The target is a YcfA family protein from the Microgenomates group.

Target sequence: MPHNPPLSYRDVIKILKNLGFTPARHASGSHETWKLLRSNRWYSVTVYFHGGQNFQLPPKTLKSMIEQSGFSPEEFYSAKKKKLK

Starting minibinder sequence: DSVEDEIELDNFINDFQNAYVERKGINPKELAKRFNKYRKRGYDFDVAGLKALAESGERELLKVGREILKKYPKIRKKAERELRKLARRILKQ

This is the structural model for those sequences.
Amino acid sequence: MPHNPPLSYRDVIKILKNLGFTPARHASGSHETWKLLRSNRWYSVTVYFHGGQNFQLPPKTLKSMIEQSGFSPEEFYSAKKKKLK
Amino acid sequence: DSVEDEIELDNFINDFQNAYVERKGINPKELAKRFNKYRKRGYDFDVAGLKALAESGERELLKVGREILKKYPKIRKKAERELRKLARRILKQ
């Protein structure tokens, strides 16, 4: 099995919402930052526009986003289907 | 270019907030309560976070901000302007 199965832009946004992230205000239209306060620590995930909602993110980009989120890959992928607590 | 600068600025704010929490040892439940209070009042994420931290000491918060800024020389002037802007919003709102 792949360690990090492919995810589209839409999938990542859904995951971030389900993990409790909120889009932060940004002036640039080429990227967005999603932020979370969890257990006394701020996390910031940078999401770039690369194409359409269904475009699969490059593996390196996805790995970076998961790391930035502060969640394990397991937790991150679980949030695709439903909110985590 | 300007995208990289915006990312660096987000990193600065993130480091800034986390560094202050680490120094003050703020109770996690208390911080979340303050943060949610300001979020409910309509403050954006970064401002709500900084207002929540400021309840533990505004002067020290800004001092930590200036210390963390030294780690971001490439965006120093931009980050200084943003820090001053945030400080005004913290004090007035």
């Amino acid at each position: 099995m792949p360690h990090n199965p492919p995810l589209s832009y839409r999938d990542v946004i859904k995951i971030l919402k389900n993990l409790g992230f909120t889009p932060a205000r940004h002036a640039s239209g080429s990227h967005e930052t999603w932020k979370l306060l969890r257990s006394n620590r701020w996390y910031s995930v940078t999401v770039y526009f690369h194409g359409g909602q269904n475009f699969q993110l490059p593996p390196k980009t996805l790995k970076s986003m998961i790391e930035q989120s502060g969640f394990s890959p397991e937790e991150f992928y679980s949030a695709k289907k439903k909110k985590l607590k | 270019d300007s995208v990289e600068d915006e990312i660096e600025l987000d990193n600065f704010i993130n480091d800034f907030q986390n560094a202050y929490v680490e120094r003050k040892g703020i109770n996690p439940k208390e911080l979340a309560k303050r943060f949610n209070k300001y979020r409910k009042r309509g403050y954006d994420f970064d401002v709500a976070g900084l207002k929540a931290l400021a309840e533990s000491g505004e002067r020290e918060l800004l001092k930590v901000g200036r210390e963390i800024l030294k780690k971001y020389p490439k965006i120093r002037k931009k980050a200084e302007r943003e820090l001053r802007k945030l400080a005004r919003r913290i004090l007035k709102q």

Every structure and binding outcome described here is a computed prediction, not a measurement.

## Candidate 1

The starting design, our first template, receives V3L/P28H. Binder V3 in helix 1 rests against target H31, and binder P28 in helix 2 against target N40. The variant's predicted affinity sinks below the template's. Both contacts survive and H28 also reaches target S39, so the contacts do not explain the decline.

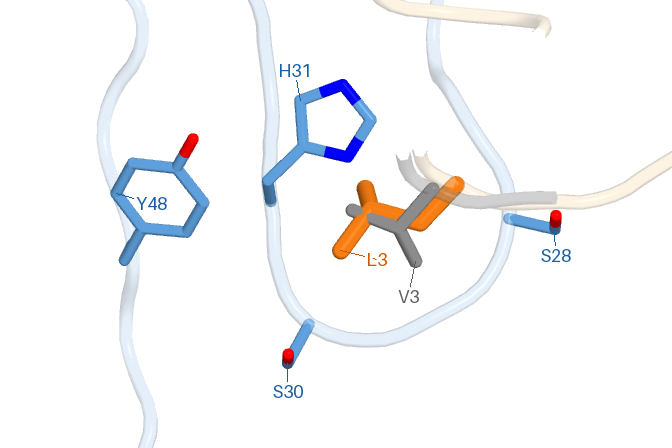
V3L near target S30, H31 and Y48, with the old side chain gray, the new one orange and target residues blue. Throughout, dashed lines are the polar contacts of just the one model drawn; only those that persist from model to model count as bonds in the text.

## Candidate 2

V3T/N27E/V47L changes the valine beside target H31, a loop asparagine grazing target N40, and a helix 3 valine without steady contact. Once these swaps are made, the predicted interaction is strengthened, and this becomes the template. T3 keeps H31, while E27 and L47 have no steady partners. Binder D10 and P28 settle against target K35 and S39 respectively, perhaps reflecting a better fit overall.

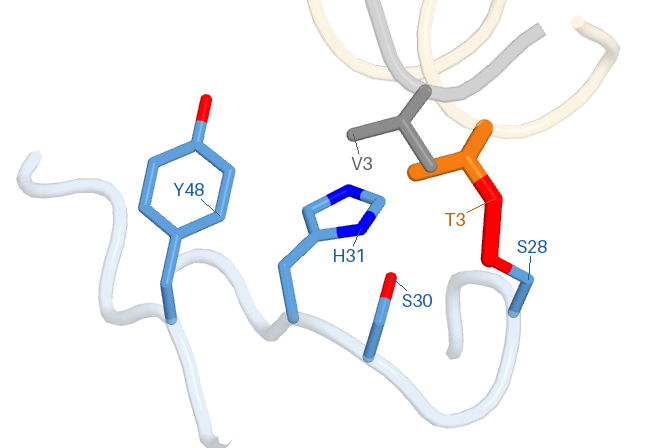
V3T near target S30, H31 and Y48.

## Candidate 3

In T3A/D10N/F45L, T3 touches target H31. Helix 1's D10 forms salt bridges with target R25 and K35 and a hydrogen bond with T33, while helix 3's F45 lies against target T22, K35, L36 and W42. Predicted binding comes out far weaker than the template's, and no reliable complex emerges. Asparagine lacks the charge for salt bridges, a plausible cause, though no swap is isolated.

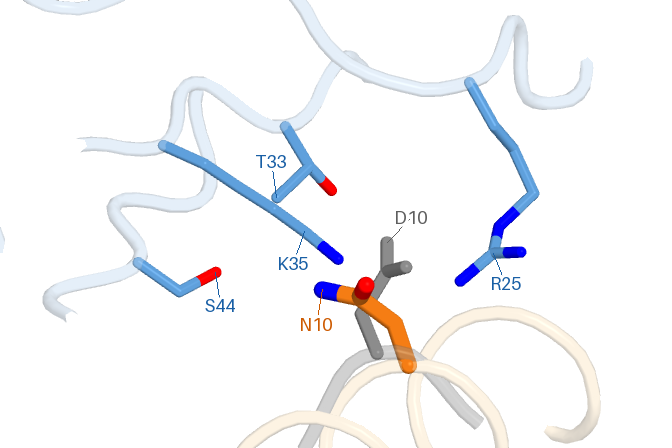
D10N laid onto the template's pose, near target R25, T33 and K35.

## Candidate 4

D10V/N18K/F45M revisits D10 and F45 and replaces helix 1's N18, which hydrogen-bonds to the backbone of target W42. The swaps make predicted binding far weaker, again leaving the binder's placement uncertain. Losing the acid between two basic target residues is again a suspect, but so are the other changes.

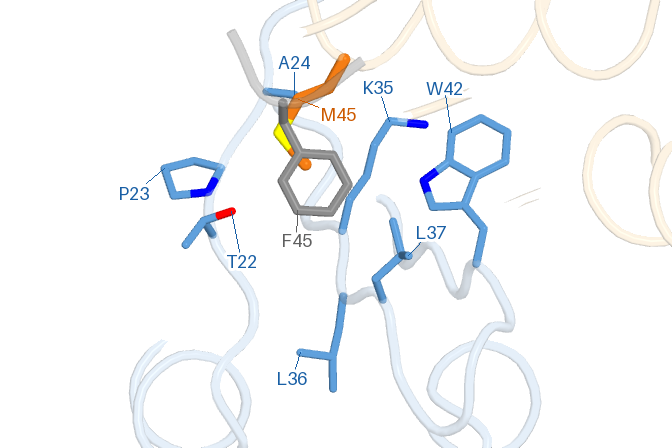
F45M near target T22, K35, L36 and W42.

## Candidate 5

In L9I/P28A/A32Q, L9 brushes target R25, P28 touches target S39 and N40, and helix 2's A32 has no steady partner. This candidate is predicted to bind more tightly and becomes the template. I9 makes no steady contact, and A28 keeps the proline's partners. Q32 lies against target L37 and hydrogen-bonds to the backbone of L37 and S39, so its longer reach may explain the gain.

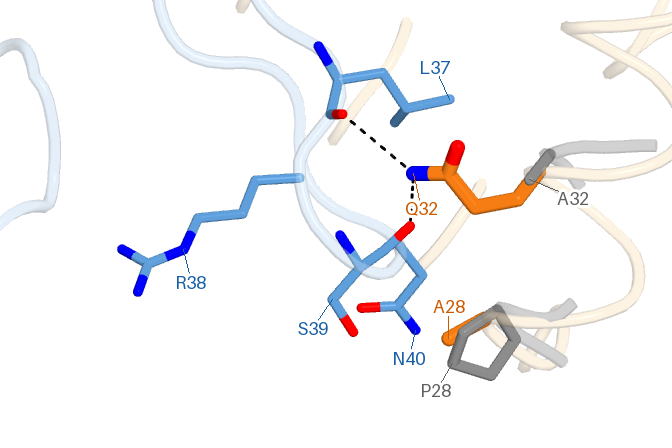
P28A and A32Q near target L37, S39 and N40.

## Candidate 6

I7L/N14L/A28T alters helix 1's I7, which touches target H31, T46 and Y48, and N14, which touches target W42 and S44. A28 sits by target S39 and N40. The complex is expected to form about as readily, so the template stays. L7 keeps only H31 and T28 only S39, while L14 adds target Y43. Gains and losses may cancel.

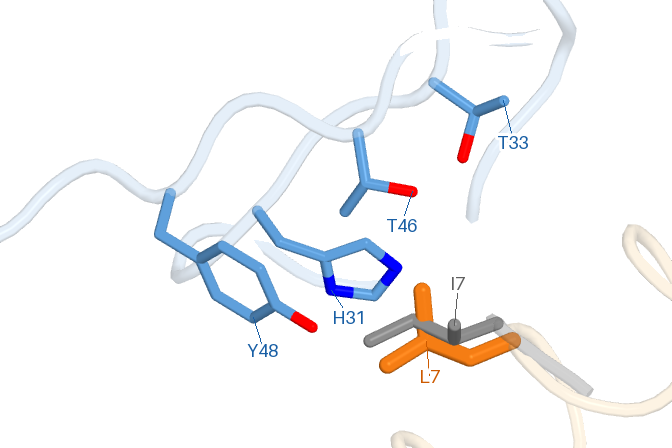
I7L near target H31, T46 and Y48.

## Candidate 7

A28D/Q32L changes both binder residues beside target S39, including the glutamine that holds target L37. The variant's predicted affinity falls far below the template's. D28 gains a hydrogen bond to target N40, but L32 only grazes L37, and binder I7 loses target Y48. The looser hold on L37 or the new charge at position 28 may be responsible.

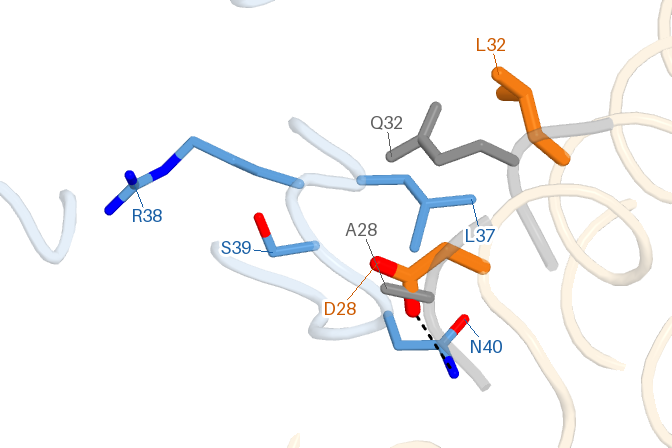
A28D and Q32L near target L37, S39 and N40.

## Candidate 8

In A28K/L31V/G49W, A28 borders target S39 and N40, helix 2's L31 nestles against target L37, N40 and W42, and helix 3's G49 skims W42. With these swaps, the predicted interaction is severely undermined, and no dependable pose remains. Valine may underfill the space beside W42, or tryptophan may crowd it.

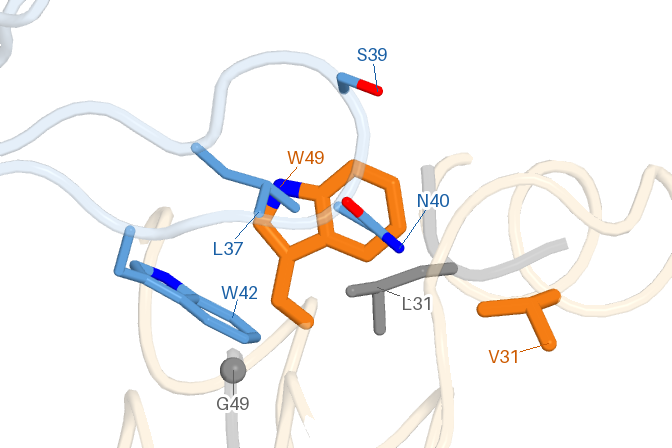
L31V and G49W laid onto the template's pose, near target L37, N40 and W42.

## Candidate 9

N18D/Q32E turns two amides into acids. N18 bonds to the backbone of target W42, and Q32 to that of target L37 and S39. Predicted binding comes out weaker than the template's. D18 keeps its bond and adds a salt bridge to target R41, but E32 loses L37 and binder I7 loses target H31 and Y48. A carboxylate cannot donate hydrogen bonds as glutamine does, which may loosen helix 2.

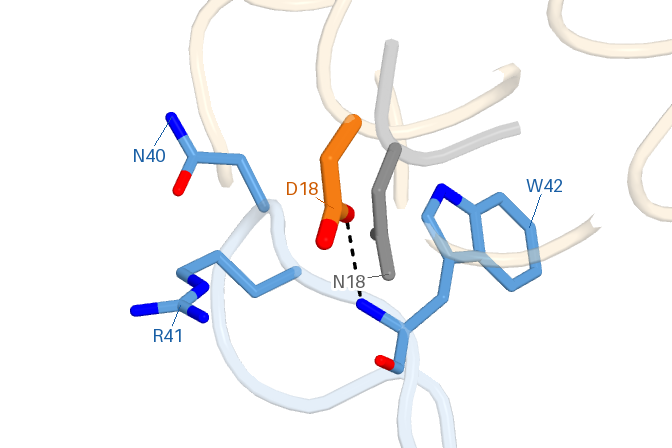
N18D near target N40, R41 and W42.

## Candidate 10

In I13L/Q17K/E82D, only helix 1's Q17 has a steady partner, target W42. The swaps make little difference to predicted binding, and the template stays. K17 still lies against W42, probably through its hydrocarbon stem. Binder Q32 loses both backbone hydrogen bonds, so these seem dispensable, or offset by binder N14's new bond to W42.

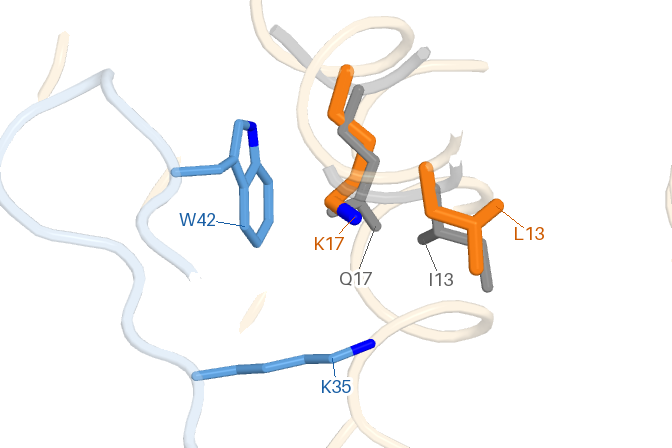
Q17K and I13L near target K35 and W42.

## Candidate 11

A28P/F45A restores the proline where A28 meets target S39 and N40, and removes the ring lying against target T22, K35, L36 and W42. Binding is predicted to be tighter, and this becomes the template.

P28 touches N40. A45 keeps K35 and forms a backbone-to-backbone hydrogen bond with target P23. Binder E6 now engages target R25 and A27, though D10 loses K35. The smaller side chain plausibly lets the target's loop approach. Since the ring is dispensable, D10 becomes a stronger suspect in candidates 3 and 4.

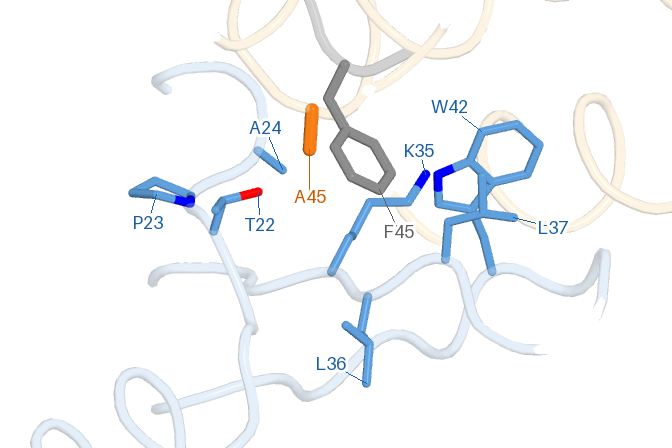
F45A near target T22, P23, K35 and W42.

## Candidate 12

S56Y/E58L changes residues in helices 3 and 4 with no steady target contact. The complex is expected to form about as readily, and the template stays. Neither new side chain finds a partner, which probably explains why so little changes.

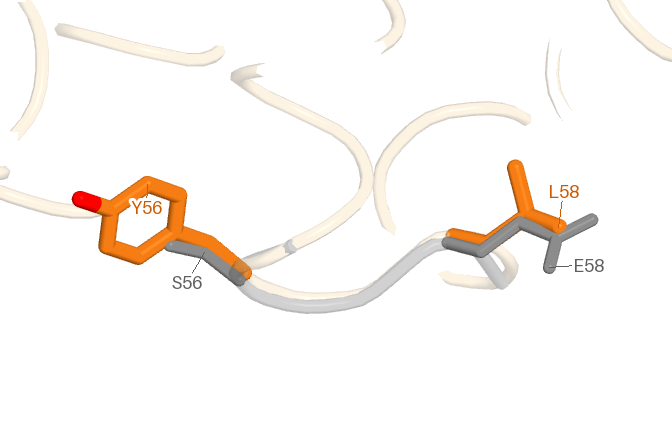
S56Y and E58L, with no target residue close enough to draw.

## Candidate 13

In I7M/D44E/E82D, I7 touches target H31, T46 and Y48, loop residue D44 touches target A24 and R25, and helix 5's E82 grazes R25. The variant's predicted affinity drops far below the template's. M7 loses T46, E44 shifts toward target H26, and D82 has no partner. Binder E6 loses its backbone bond to R25 and its contact with A27. Despite new bonds from binder A45 and D46, the target's loop may fit less well.

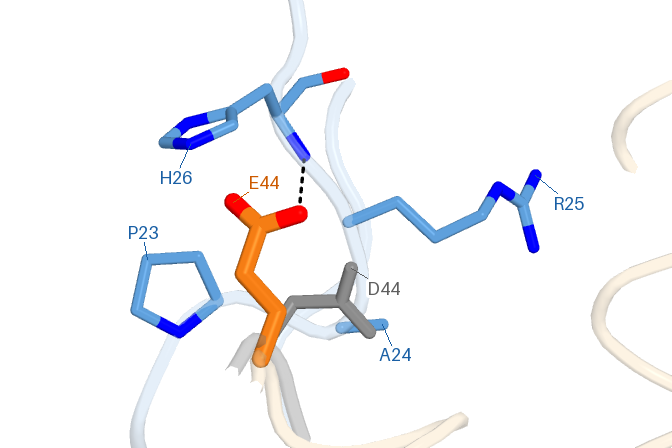
D44E near target A24, R25 and H26.

## Candidate 14

In D10K/L31M, D10 pairs with target R25 and hydrogen-bonds to H31 and T33, while L31 sits against target L37, N40 and W42. Once the swaps are made, the predicted interaction is badly undermined, with no trustworthy pose. Lysine would likely repel R25, though the methionine may contribute.

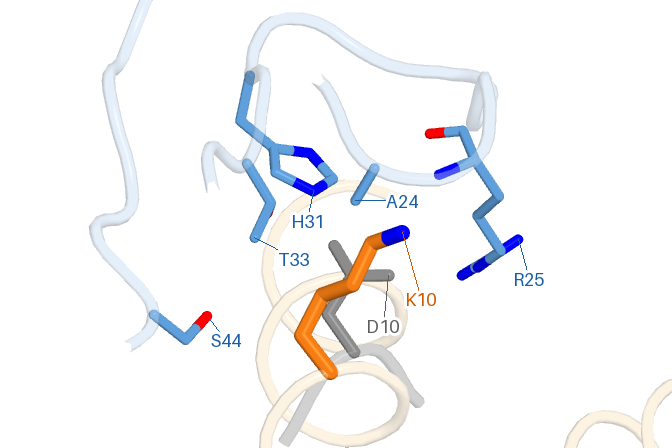
D10K laid onto the template's pose, near target R25, H31 and T33.

## Candidate 15

N14Q/N18Q/D44S lengthens two amides bonded to the backbone of target W42, with N14 also bonded to target K35, and shortens the residue beside target A24 and R25. Predicted binding comes out far weaker than the template's. Both glutamines keep the W42 bonds and S44 of the binder bonds to A24, but Q14 loses K35. Binder E6 again loses its R25 backbone bond and A27, suggesting that these swaps unsettle the same loop.

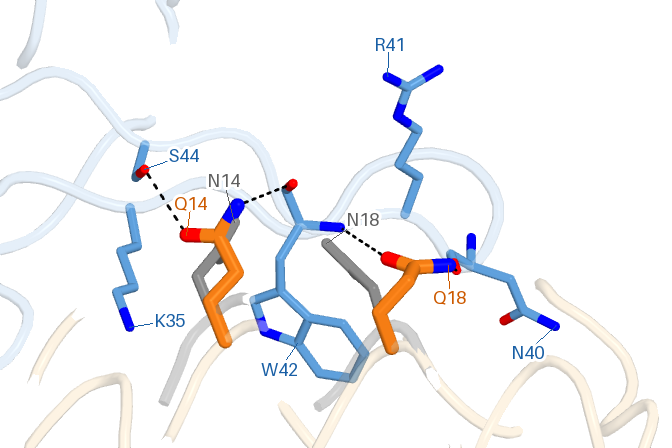
N14Q and N18Q near target K35, N40, W42 and S44.

## Candidate 16

In T3N/I7W/L31Y, T3 bonds to the backbone of target S30, I7 touches target H31, T46 and Y48, and L31 meets target L37, N40 and W42. The swaps make predicted binding far weaker. N3 trades S30 for Y48, W7 loses Y48, and Y31 bonds to W42 but loses N40. Binder V21 and Q32 lose W42 and L37 respectively, so the bulky rings may push neighbors away.

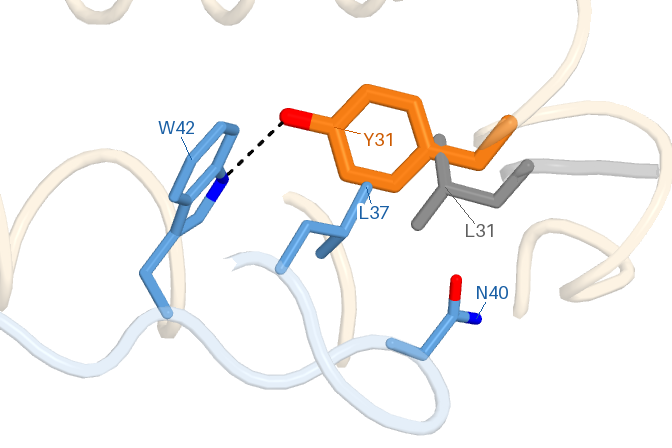
L31Y near target L37, N40 and W42.

## Candidate 17

F16W/S56Y enlarges residues in helices 1 and 3 that lack steady target contacts. Predicted binding is about indistinguishable from the template's, which stays. Neither ring engages the target, so the added bulk probably has little to act on.

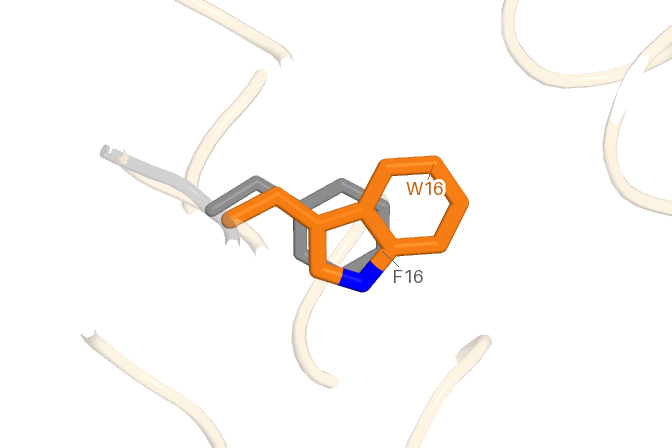
F16W, with no target residue close enough to draw.

## What the predictions favor

The best design is candidate 11, which carries V3T/L9I/N27E/A32Q/F45A/V47L and is predicted to bind far better than the starting design.

Final sequence: DSTEDEIEIDNFINDFQNAYVERKGIEPKELQKRFNKYRKRGYDADLAGLKALAESGERELLKVGREILKKYPKIRKKAERELRKLARRILKQ

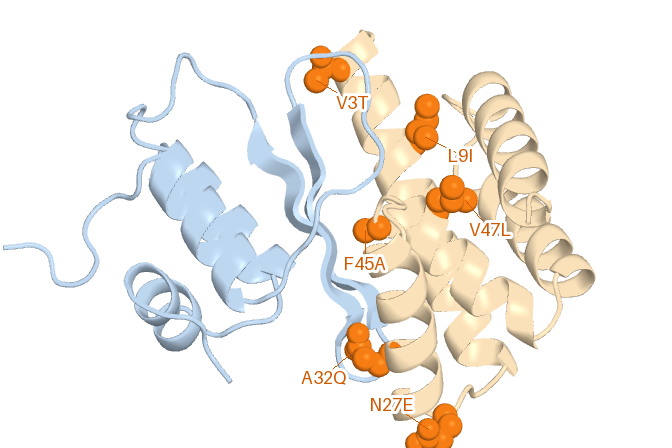
The final complex, with the target pale blue, the binder pale orange and side chains that differ from the start as orange spheres.

Because swaps came in groups, preferences at single positions are inferences. The most consistent is aspartate at binder position 10, facing target R25, H31 and T33: every candidate replacing it loses a reliable pose. Around target W42, the predictions favor leucine at binder position 31, supported by V21, F35 and L53, and short amides at 14 and 18 that bond to the target's backbone, although leucine at 14 is tolerated in one combination.

They also favor a small residue at binder position 45, with acidic E6, D44 and D46 along the target's loop around R25. Glutamine at 32 suits target L37, and threonine at 3 with isoleucine at 7 suits the patch around target S30, H31 and Y48.

The predictions argue against removing the charge at binder position 10, resizing 31, altering D44, adding a charge at 28 or a large ring at 7. Bulk at 16 or 56, out of the target's reach, brings no predicted benefit.